# Reading a Nanobody Interface on a Glutaredoxin Family Protein, One Substitution at a Time

The surface in question is a helix flanked by loops. The helix offers an aromatic ring and acidic side chains, while the loops add positive charges and exposed backbone. It belongs to a glutaredoxin family protein from Microbacteriaceae, whose sequence here may be a single domain. The binder is a nanobody. Structures and effects on binding alike are computed estimates, and none has been tested in the laboratory.

Target sequence: MTADTGVTVEAPAITVTIFSKNDCTNCTNTEKQLDRRGVPYREINVQEDTAPREEFGGRTPFEHVVETYGRQMPVVVVNDHARIDWWAGARIDKMLDLVKQFDEVGQLIPEDQRVAR

Starting nanobody: QVKLQESGGGLVQPGESLTLSCAVSVRGISLDLMGWYRQAPGKQREMVASIFDDGFAVYLDSVKGRFTVSRDNTKNTVKLQMNSLKPEDTAIYYCNALHIEGGKATRYWGQGTQVTVSS

Computed backbone of the complex, before any changes:
């Protein structure tokens, strides 16, 4: 019988969304650093993914980003199911904090399964 | 205090071109983003093209390569060059401007100008 005492419930999966644009060096650099360190994310390029989306209340990804976060790219949105945190632009400090957050809950992609960038 | 006036709409044949223009009268407010939306009969309004004051622009997929948005920051005007027009481009076109302050966005709208491309 498994006792319901002291068992750590696995944390819900942290989700990461990177909003990017074409010809964006900061976007590419951020993605390379996260790939190397095993942080999973989805990328939405606001110049290429232009259809309205229900997840954005019927707005396009571009409209959502501009109205919610601002004009600077990339915009990285982190949802750990307790709160939503985000940053814009090149933020090495925020990227490293995110890697630590994933590491602390055991959600980093194992090194032998990471994308080579 | 923000007034937007569109011009340049009209009736054209398929394959022809139109240039829409919008003059924005504003005092003490930056216009971070300017652009164009459209609404066809029976359809939802959709973003056509938007451009930041540094020239970063985004286009509706169906108009890429045919439409070009540009702005003159000195005159606070935004233009939409519409080439290779198709009947499905028929809509009321609305000028739009966005002011971003303190992480909050405020949108301003024009009255609209009709573009009709005959079928």
């Amino acid at each position: 019988m498994t006792a319901d005492t002291g068992v750590t419930v696995e944390a819900p999966a942290i989700t990461v969304t990177i909003f990017s644009k074409n010809d964006c060096t900061n976007c590419t650099n951020t993605e390379k650093q996260l790939d190397r360190r095993g942080v999973p994310y989805r990328e939405i390029n606001v110049q290429e993914d232009t259809a309205p989306r229900e997840e954005f209340g019927g707005r396009t990804p571009f409209e959502h980003v501009v109205e919610t976060y601002g004009r600077q790219m990339p915009v990285v949105v982190v949802n750990d199911h307790a709160r939503i945190d985000w940053w814009a632009g090149a933020r090495i400090d925020k990227m490293l904090d995110l890697v630590k957050q994933f590491d602390e809950v055991g959600q980093l992609i194992p090194e032998d399964q990471r994308v080579a960038r | 205090q923000v007034k937007l006036q569109e011009s340049g709409g009209g009736l054209v044949q398929p394959g022809e071109s139109l240039t829409l223009s919008c003059a924005v009268s504003v005092r003490g407010i930056s216009l971070d983003l300017m652009g164009w939306y459209r609404q066809a009969p029976g359809k939802q309004r959709e973003m056509v093209a938007s451009i930041f004051d540094d020239g970063f622009a985004v286009y509706l997929d169906s108009v890429k390569g045919r439409f070009t948005v540009s702005r003159d920051n000195t005159k606070n005007t935004v233009k939409l060059q519409m080439n290779s027009l198709k009947p499905e481009d028929t809509a009321i076109y609305y000028c739009n401007a966005l002011h971003i302050e303190g992480g909050k966005a405020t949108r301003y709208w024009g009255q609209g100008t009709q573009v009709t491309v005959s079928s």

Numbering simply runs along each chain, so it is not a standard antibody scheme.

In the starting model, the nanobody's Asp32, Asp53 and Asp54 form salt bridges with the target's Arg71. Phe52, Phe56 and Val58, all in CDR2, lie against target Phe62. Framework Lys64 pairs with target Glu48, and Arg107 in CDR3 pairs with target Glu67 while sitting near the like-charged target Arg59.

Each mutant below is compared with the incumbent, the best design so far. Try to answer each question before reading on.

## F52W

Phe52 sits in CDR2, against the target's helix. Does a larger aromatic ring suit this spot?

Result: F52W ranks far worse, and the starting design remains the incumbent. Phe52 touches target Phe62, Val66 and Arg71, whereas the model finds no reliable placement for Trp52. The bulkier ring may simply be too large for the space.

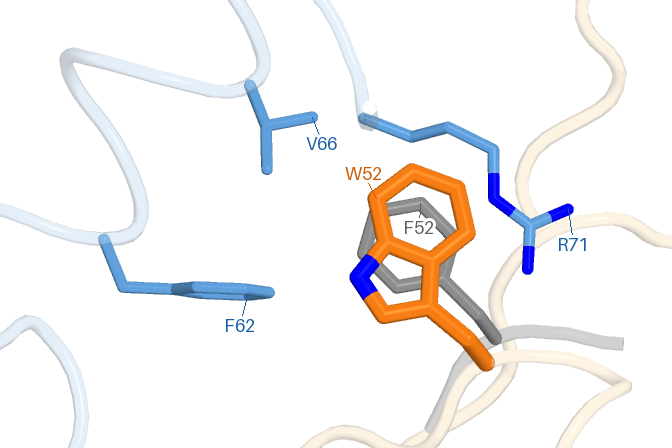
F52W in close-up, with the old side chain in gray, the new one in orange and target residues Phe62, Val66 and Arg71 in blue. The close-ups each come from a single predicted structure, whose polar contacts are dashed; the text counts only contacts that most of the models share.

## D53N with L98W

Asp53 is in CDR2 and Leu98 in CDR3. What happens when the first loses its charge and the second becomes a large aromatic?

Result: the D53N and L98W mutant ranks far worse, so the incumbent stays. Asp53 forms a salt bridge with target Arg71, and Leu98 makes only slight contact with target Val66. Neither new side chain is placed with confidence. Neutral Asn cannot keep the salt bridge, which may contribute, but the pair leaves the blame unassigned.

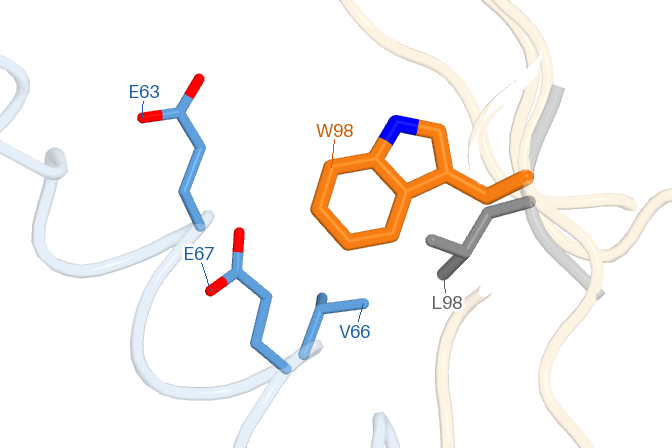
L98W in close-up, with target residues Glu63, Val66 and Glu67.

## F52L with I100K

Consider CDR2 and CDR3 together: Phe52 becomes a smaller aliphatic residue, and Ile100 becomes a positively charged one. Is that a good trade?

Result: predicted binding is improved, and the F52L and I100K mutant becomes the incumbent. Leu52 still touches target Phe62, Val66 and Arg71. Ile100 only grazes target Val66, but the Lys100 side chain hydrogen-bonds to the backbone of target Val66, Glu67 and Tyr69 and lies along Glu67. The gain comes despite the loss of Asp54's salt bridge with target Arg71. A polar, positive side chain plausibly suits this acidic, backbone-rich patch, though the pair cannot show which substitution matters more.

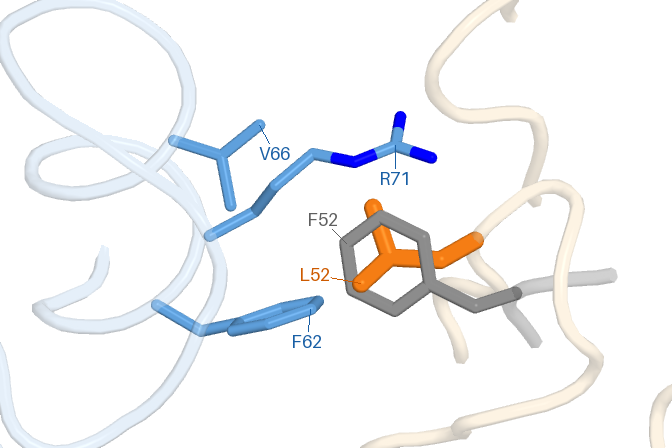
F52L in close-up, with target residues Phe62, Val66 and Arg71.

## L31I with R107I

Leu31 in CDR1 has no steady target contact, while Arg107 in CDR3 pairs with target Glu67. What if both become isoleucine?

Result: the L31I and R107I mutant ranks worse, and the incumbent holds. Ile31 is as detached from the target as Leu31 was. Ile107 has only marginal contact with target Arg59 and Glu67, and being uncharged it cannot replace the salt bridge. That loss is a likely reason, but this mutant alone does not separate the substitutions.

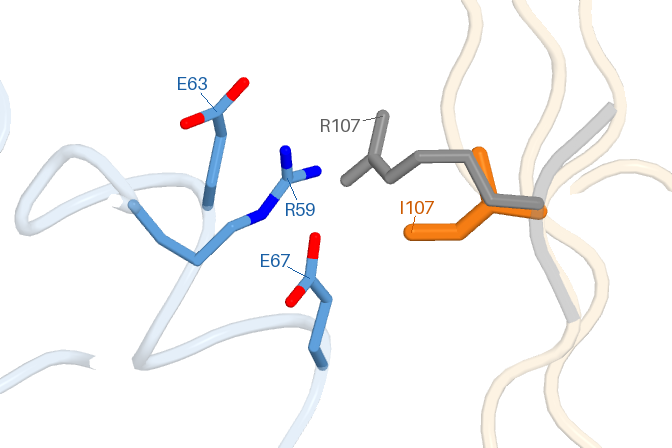
R107I in close-up, with target residues Arg59, Glu63 and Glu67.

## R107I alone

Now Leu31 stays as it is. How does the CDR3 substitution fare by itself?

Result: R107I ranks worse on its own, so the incumbent is kept. L31I is therefore not needed to account for a decline. Again the salt bridge with target Glu67 gives way to faint contact. Framework Tyr37 gains a hydrogen bond to target Arg59, but Met47 loses its contact with target Glu63. In this setting, the lost charge pairing probably costs more than the new bond returns.

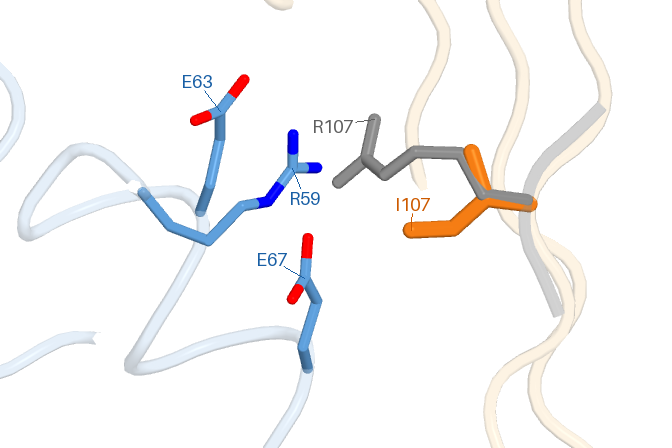
R107I as a single substitution, with target residues Arg59, Glu63 and Glu67.

## G103D

Gly103 lies in CDR3 without a steady target contact. Does adding a negative charge there matter?

Result: predicted binding is essentially unchanged, and the incumbent stays. Asp103 also makes no steady contact with the target. With nothing nearby to engage, the added charge probably has little to act on.

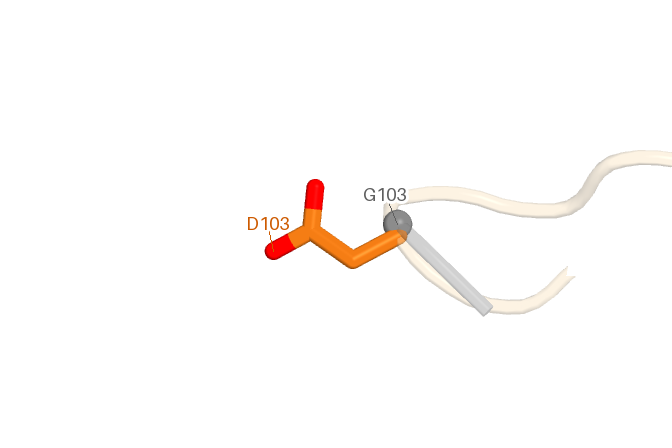
G103D in close-up, where no target residue is close enough to be drawn.

## A57L

Ala57, in CDR2, has only a light touch on target Gln47. Would a larger hydrophobic side chain help?

Result: A57L ranks worse, leaving the incumbent in place. On paper Leu57 gains something, since its backbone now hydrogen-bonds to target Gln47. Elsewhere, framework Met47 loses contact with target Glu63. These changes do not clearly explain the result.

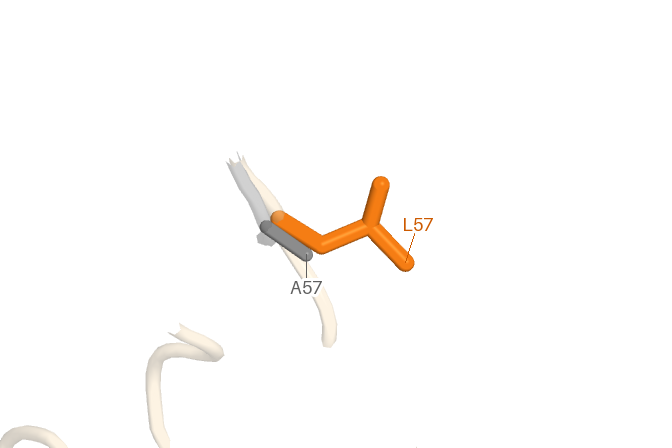
A57L in close-up, where no target residue is close enough to be drawn.

## A105V

Ala105 in CDR3 rests against target Glu67. What does a slightly larger aliphatic side chain do?

Result: predicted binding is about the same, and the incumbent is retained. Val105 keeps the contact with target Glu67. The modest increase in size is apparently tolerated, without any visible benefit.

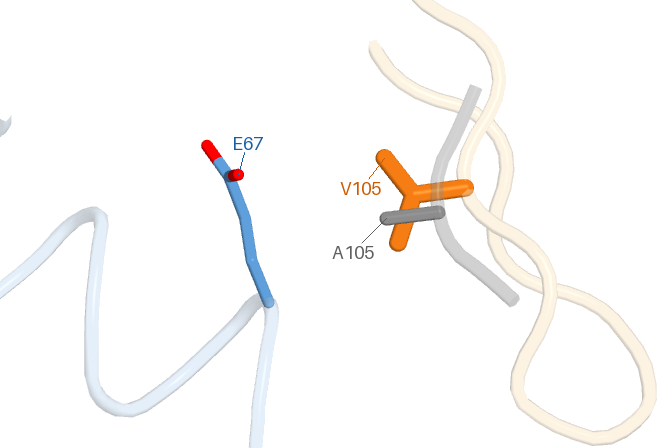
A105V in close-up, with target residue Glu67.

## L98S

Leu98, in CDR3, now lies against target Glu67. Is a small polar residue a better neighbor for that acid?

Result: L98S ranks better and becomes the incumbent. Ser98 hydrogen-bonds to target Glu67, where Leu98 offered only hydrophobic contact. Leu33 also gains contact with target Glu63 and Glu67, although Leu52 no longer reaches Phe62. A polar side chain is plausibly the better match for a charged one.

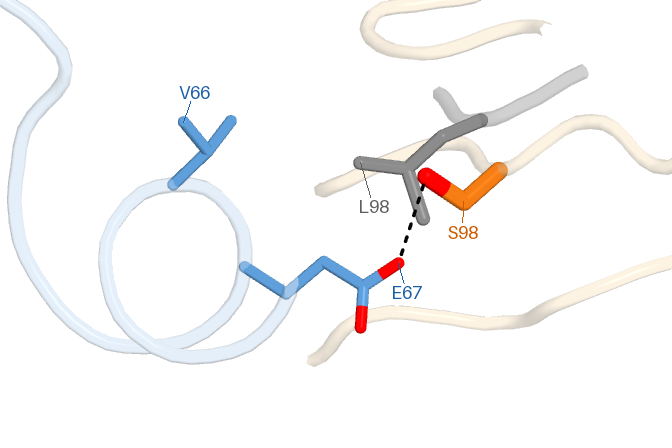
L98S in close-up, with target residues Val66 and Glu67.

## S98L with K100S

This mutant restores Leu98 and shortens Lys100 to serine, both in CDR3. Can the loop absorb the pair?

Result: the S98L and K100S mutant ranks far worse, and the incumbent remains. Ser98 had a hydrogen bond to target Glu67; Lys100 had bonds to the backbone of target Val66 and Tyr69, plus contact with Glu67. Neither replacement is placed reliably. S98L alone would merely recreate the previous incumbent, which trails by less, so the extra drop points to losing the long, positive Lys100.

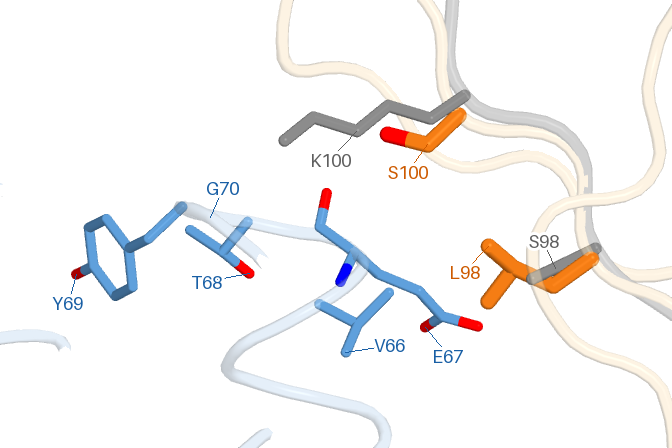
K100S and S98L laid onto the earlier design's pose, with target residues Val66, Glu67, Thr68, Tyr69 and Gly70.

## L52F

Here the starting residue returns to CDR2. With Ser98 and Lys100 now present, does Phe52 do as well as Leu52?

Result: L52F ranks far worse, and Leu52 stays in the incumbent. Oddly, Phe52 regains target Phe62 while keeping Val66 and Arg71, and Asp54 recovers its salt bridge with Arg71. Against that, Asp32 loses its own salt bridge with Arg71, and Leu33 loses contact with target Glu63 and Val66. The larger ring may disturb these neighbors, but the contacts alone do not explain so large a drop.

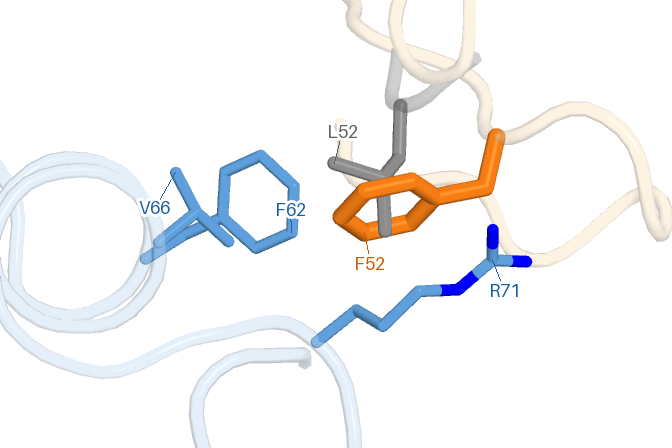
L52F in close-up, with target residues Phe62, Val66 and Arg71.

## K100Y

Tyrosine can hydrogen-bond too, but it is aromatic and uncharged. Can it stand in for Lys100 in CDR3?

Result: K100Y ranks far worse, so the incumbent keeps Lys100. That lysine bonds to the backbone of target Val66 and Tyr69 and lies along Glu67, while Tyr100 has no dependable modelled position. Losing the positive charge beside Glu67 is a likely part of the cost.

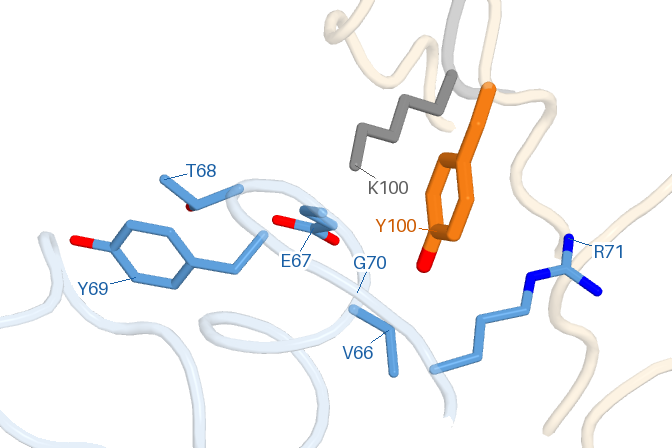
K100Y in close-up, with target residues Val66, Glu67, Thr68, Tyr69, Gly70 and Arg71.

## F56K

Phe56 in CDR2 spans target Lys21, Val46, Gln47 and Phe62. What does a positive charge do in its place?

Result: F56K ranks far worse, and the incumbent is unchanged. Lys56 still touches target Phe62 but loses Val46 and Gln47, and it now sits near the like-charged Lys21. Repulsion and the lost aromatic surface both plausibly count against it.

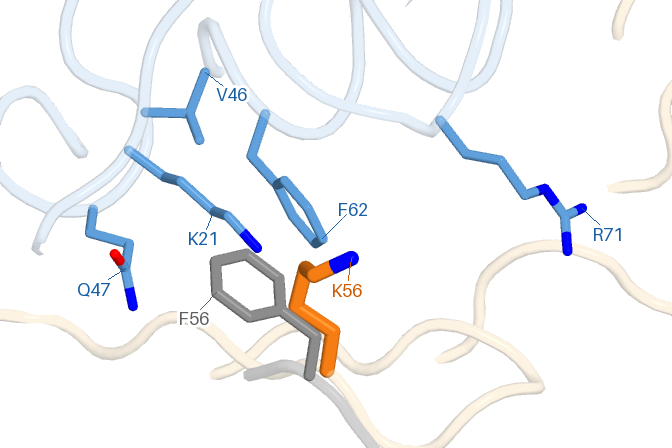
F56K in close-up, with target residues Lys21, Val46, Gln47, Phe62 and Arg71.

## V58M

Val58, also in CDR2, touches target Val46, Gln47 and Phe62. Does a longer, more flexible side chain hold on better?

Result: V58M ranks far worse, so Val58 stays in the incumbent. Met58 keeps only target Phe62. Leu52 regains Phe62, but Phe56 loses Val46 and Lys64 loses its salt bridge with target Glu48. The longer side chain probably fits this site less well than compact valine.

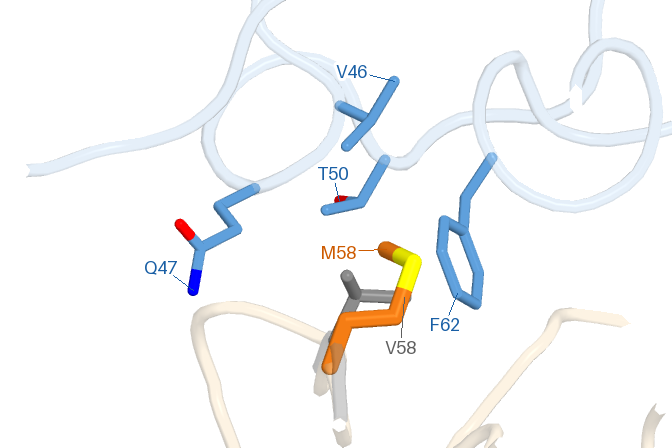
V58M in close-up, with target residues Val46, Gln47, Thr50 and Phe62.

## R107I beside Ser98

The CDR3 substitution R107I returns, this time with Ser98 rather than Leu98 nearby. Does the neighbor change the answer?

Result: this time R107I ranks better, and the mutant becomes the incumbent. It gives up Arg107's salt bridges with target Glu63 and Glu67, yet Ile107 now rests firmly against target Arg59. Asn96 gains a hydrogen bond to Arg59, and Ser98 adds contact with Glu67. With Leu98, Ile107 had no such firm contact, so the benefit appears to depend on residue 98.

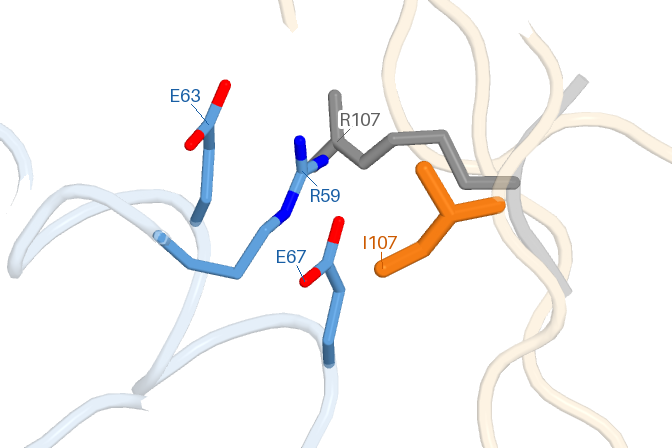
R107I in the Ser98 background, with target residues Arg59, Glu63 and Glu67.

## A105L with I107V

In CDR3, Ala105 grows while Ile107 shrinks slightly. Does this redistribution of bulk help?

Result: the A105L and I107V mutant ranks worse, and the incumbent stands. Leu105 still touches target Glu67, and Val107 still touches Arg59. Nearby, Ser98 and Lys100 lose contact with Glu67, and Lys100 exchanges its bond to the backbone of Tyr69 for one to that of Glu67. Crowding from Leu105 is possible, but the substitutions are not separated.

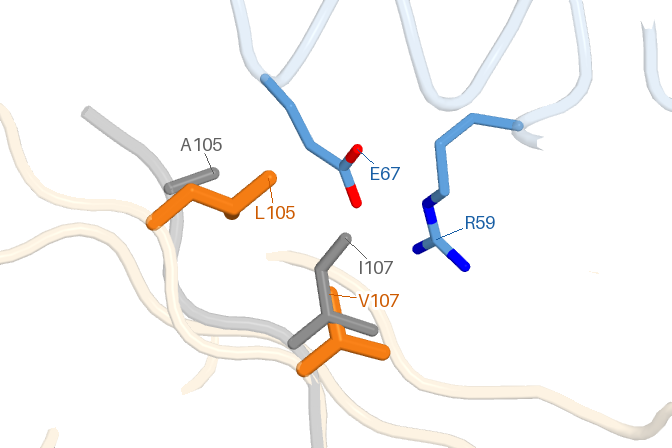
I107V and A105L in close-up, with target residues Arg59 and Glu67.

## The best design

The best design carries F52L, L98S, I100K and R107I, and it ranks far better than the starting nanobody in predicted binding.

Final nanobody: QVKLQESGGGLVQPGESLTLSCAVSVRGISLDLMGWYRQAPGKQREMVASILDDGFAVYLDSVKGRFTVSRDNTKNTVKLQMNSLKPEDTAIYYCNASHKEGGKATIYWGQGTQVTVSS

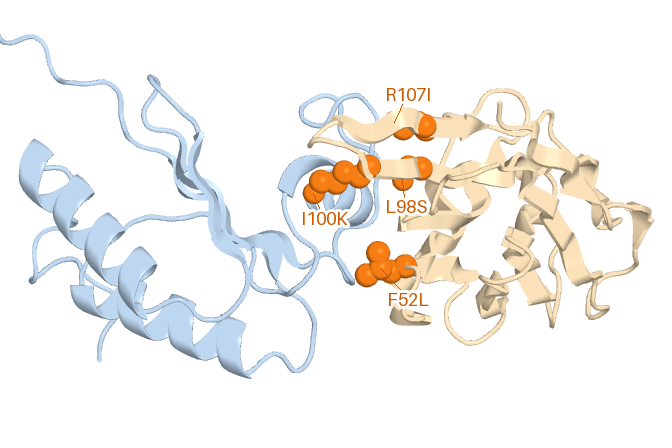
The whole final complex, with the target in pale blue, the binder in pale orange and the side chains that differ from the start as orange spheres.

## What this target wants from a binder

For CDR2, the predictions favor compact hydrophobic residues and one well-placed aromatic. Leu52 outranks Phe52 when Ser98 and Lys100 are present, and Trp52 fails in the starting design. Phe56 should stay aromatic rather than become lysine beside target Lys21. Val58 is preferred to methionine, and Ala57 to leucine.

In CDR3, they favor polar Ser98 and long, positive Lys100 near target Glu67 and the neighboring backbone. Tyrosine at 100 is strongly disfavored; serine there also looks poor, though it was tried only alongside S98L. Residue 107 should be chosen together with residue 98: isoleucine suits Ser98, while arginine suits Leu98. Position 105 accepts alanine or valine, and leucine remains unresolved because it came with I107V. Position 103 seems free to vary.

Acidic Asp32 and Asp53 face target Arg71 in the final model, and keeping them is sensible. The evidence is indirect, since D53N was tried only with L98W and Asp32 was never changed. Leu33, Tyr37 and Lys64 also make contacts worth preserving, though they too are untested.

The broader lesson is to match charge and size locally, then to recheck a rejected substitution when its neighbor changes.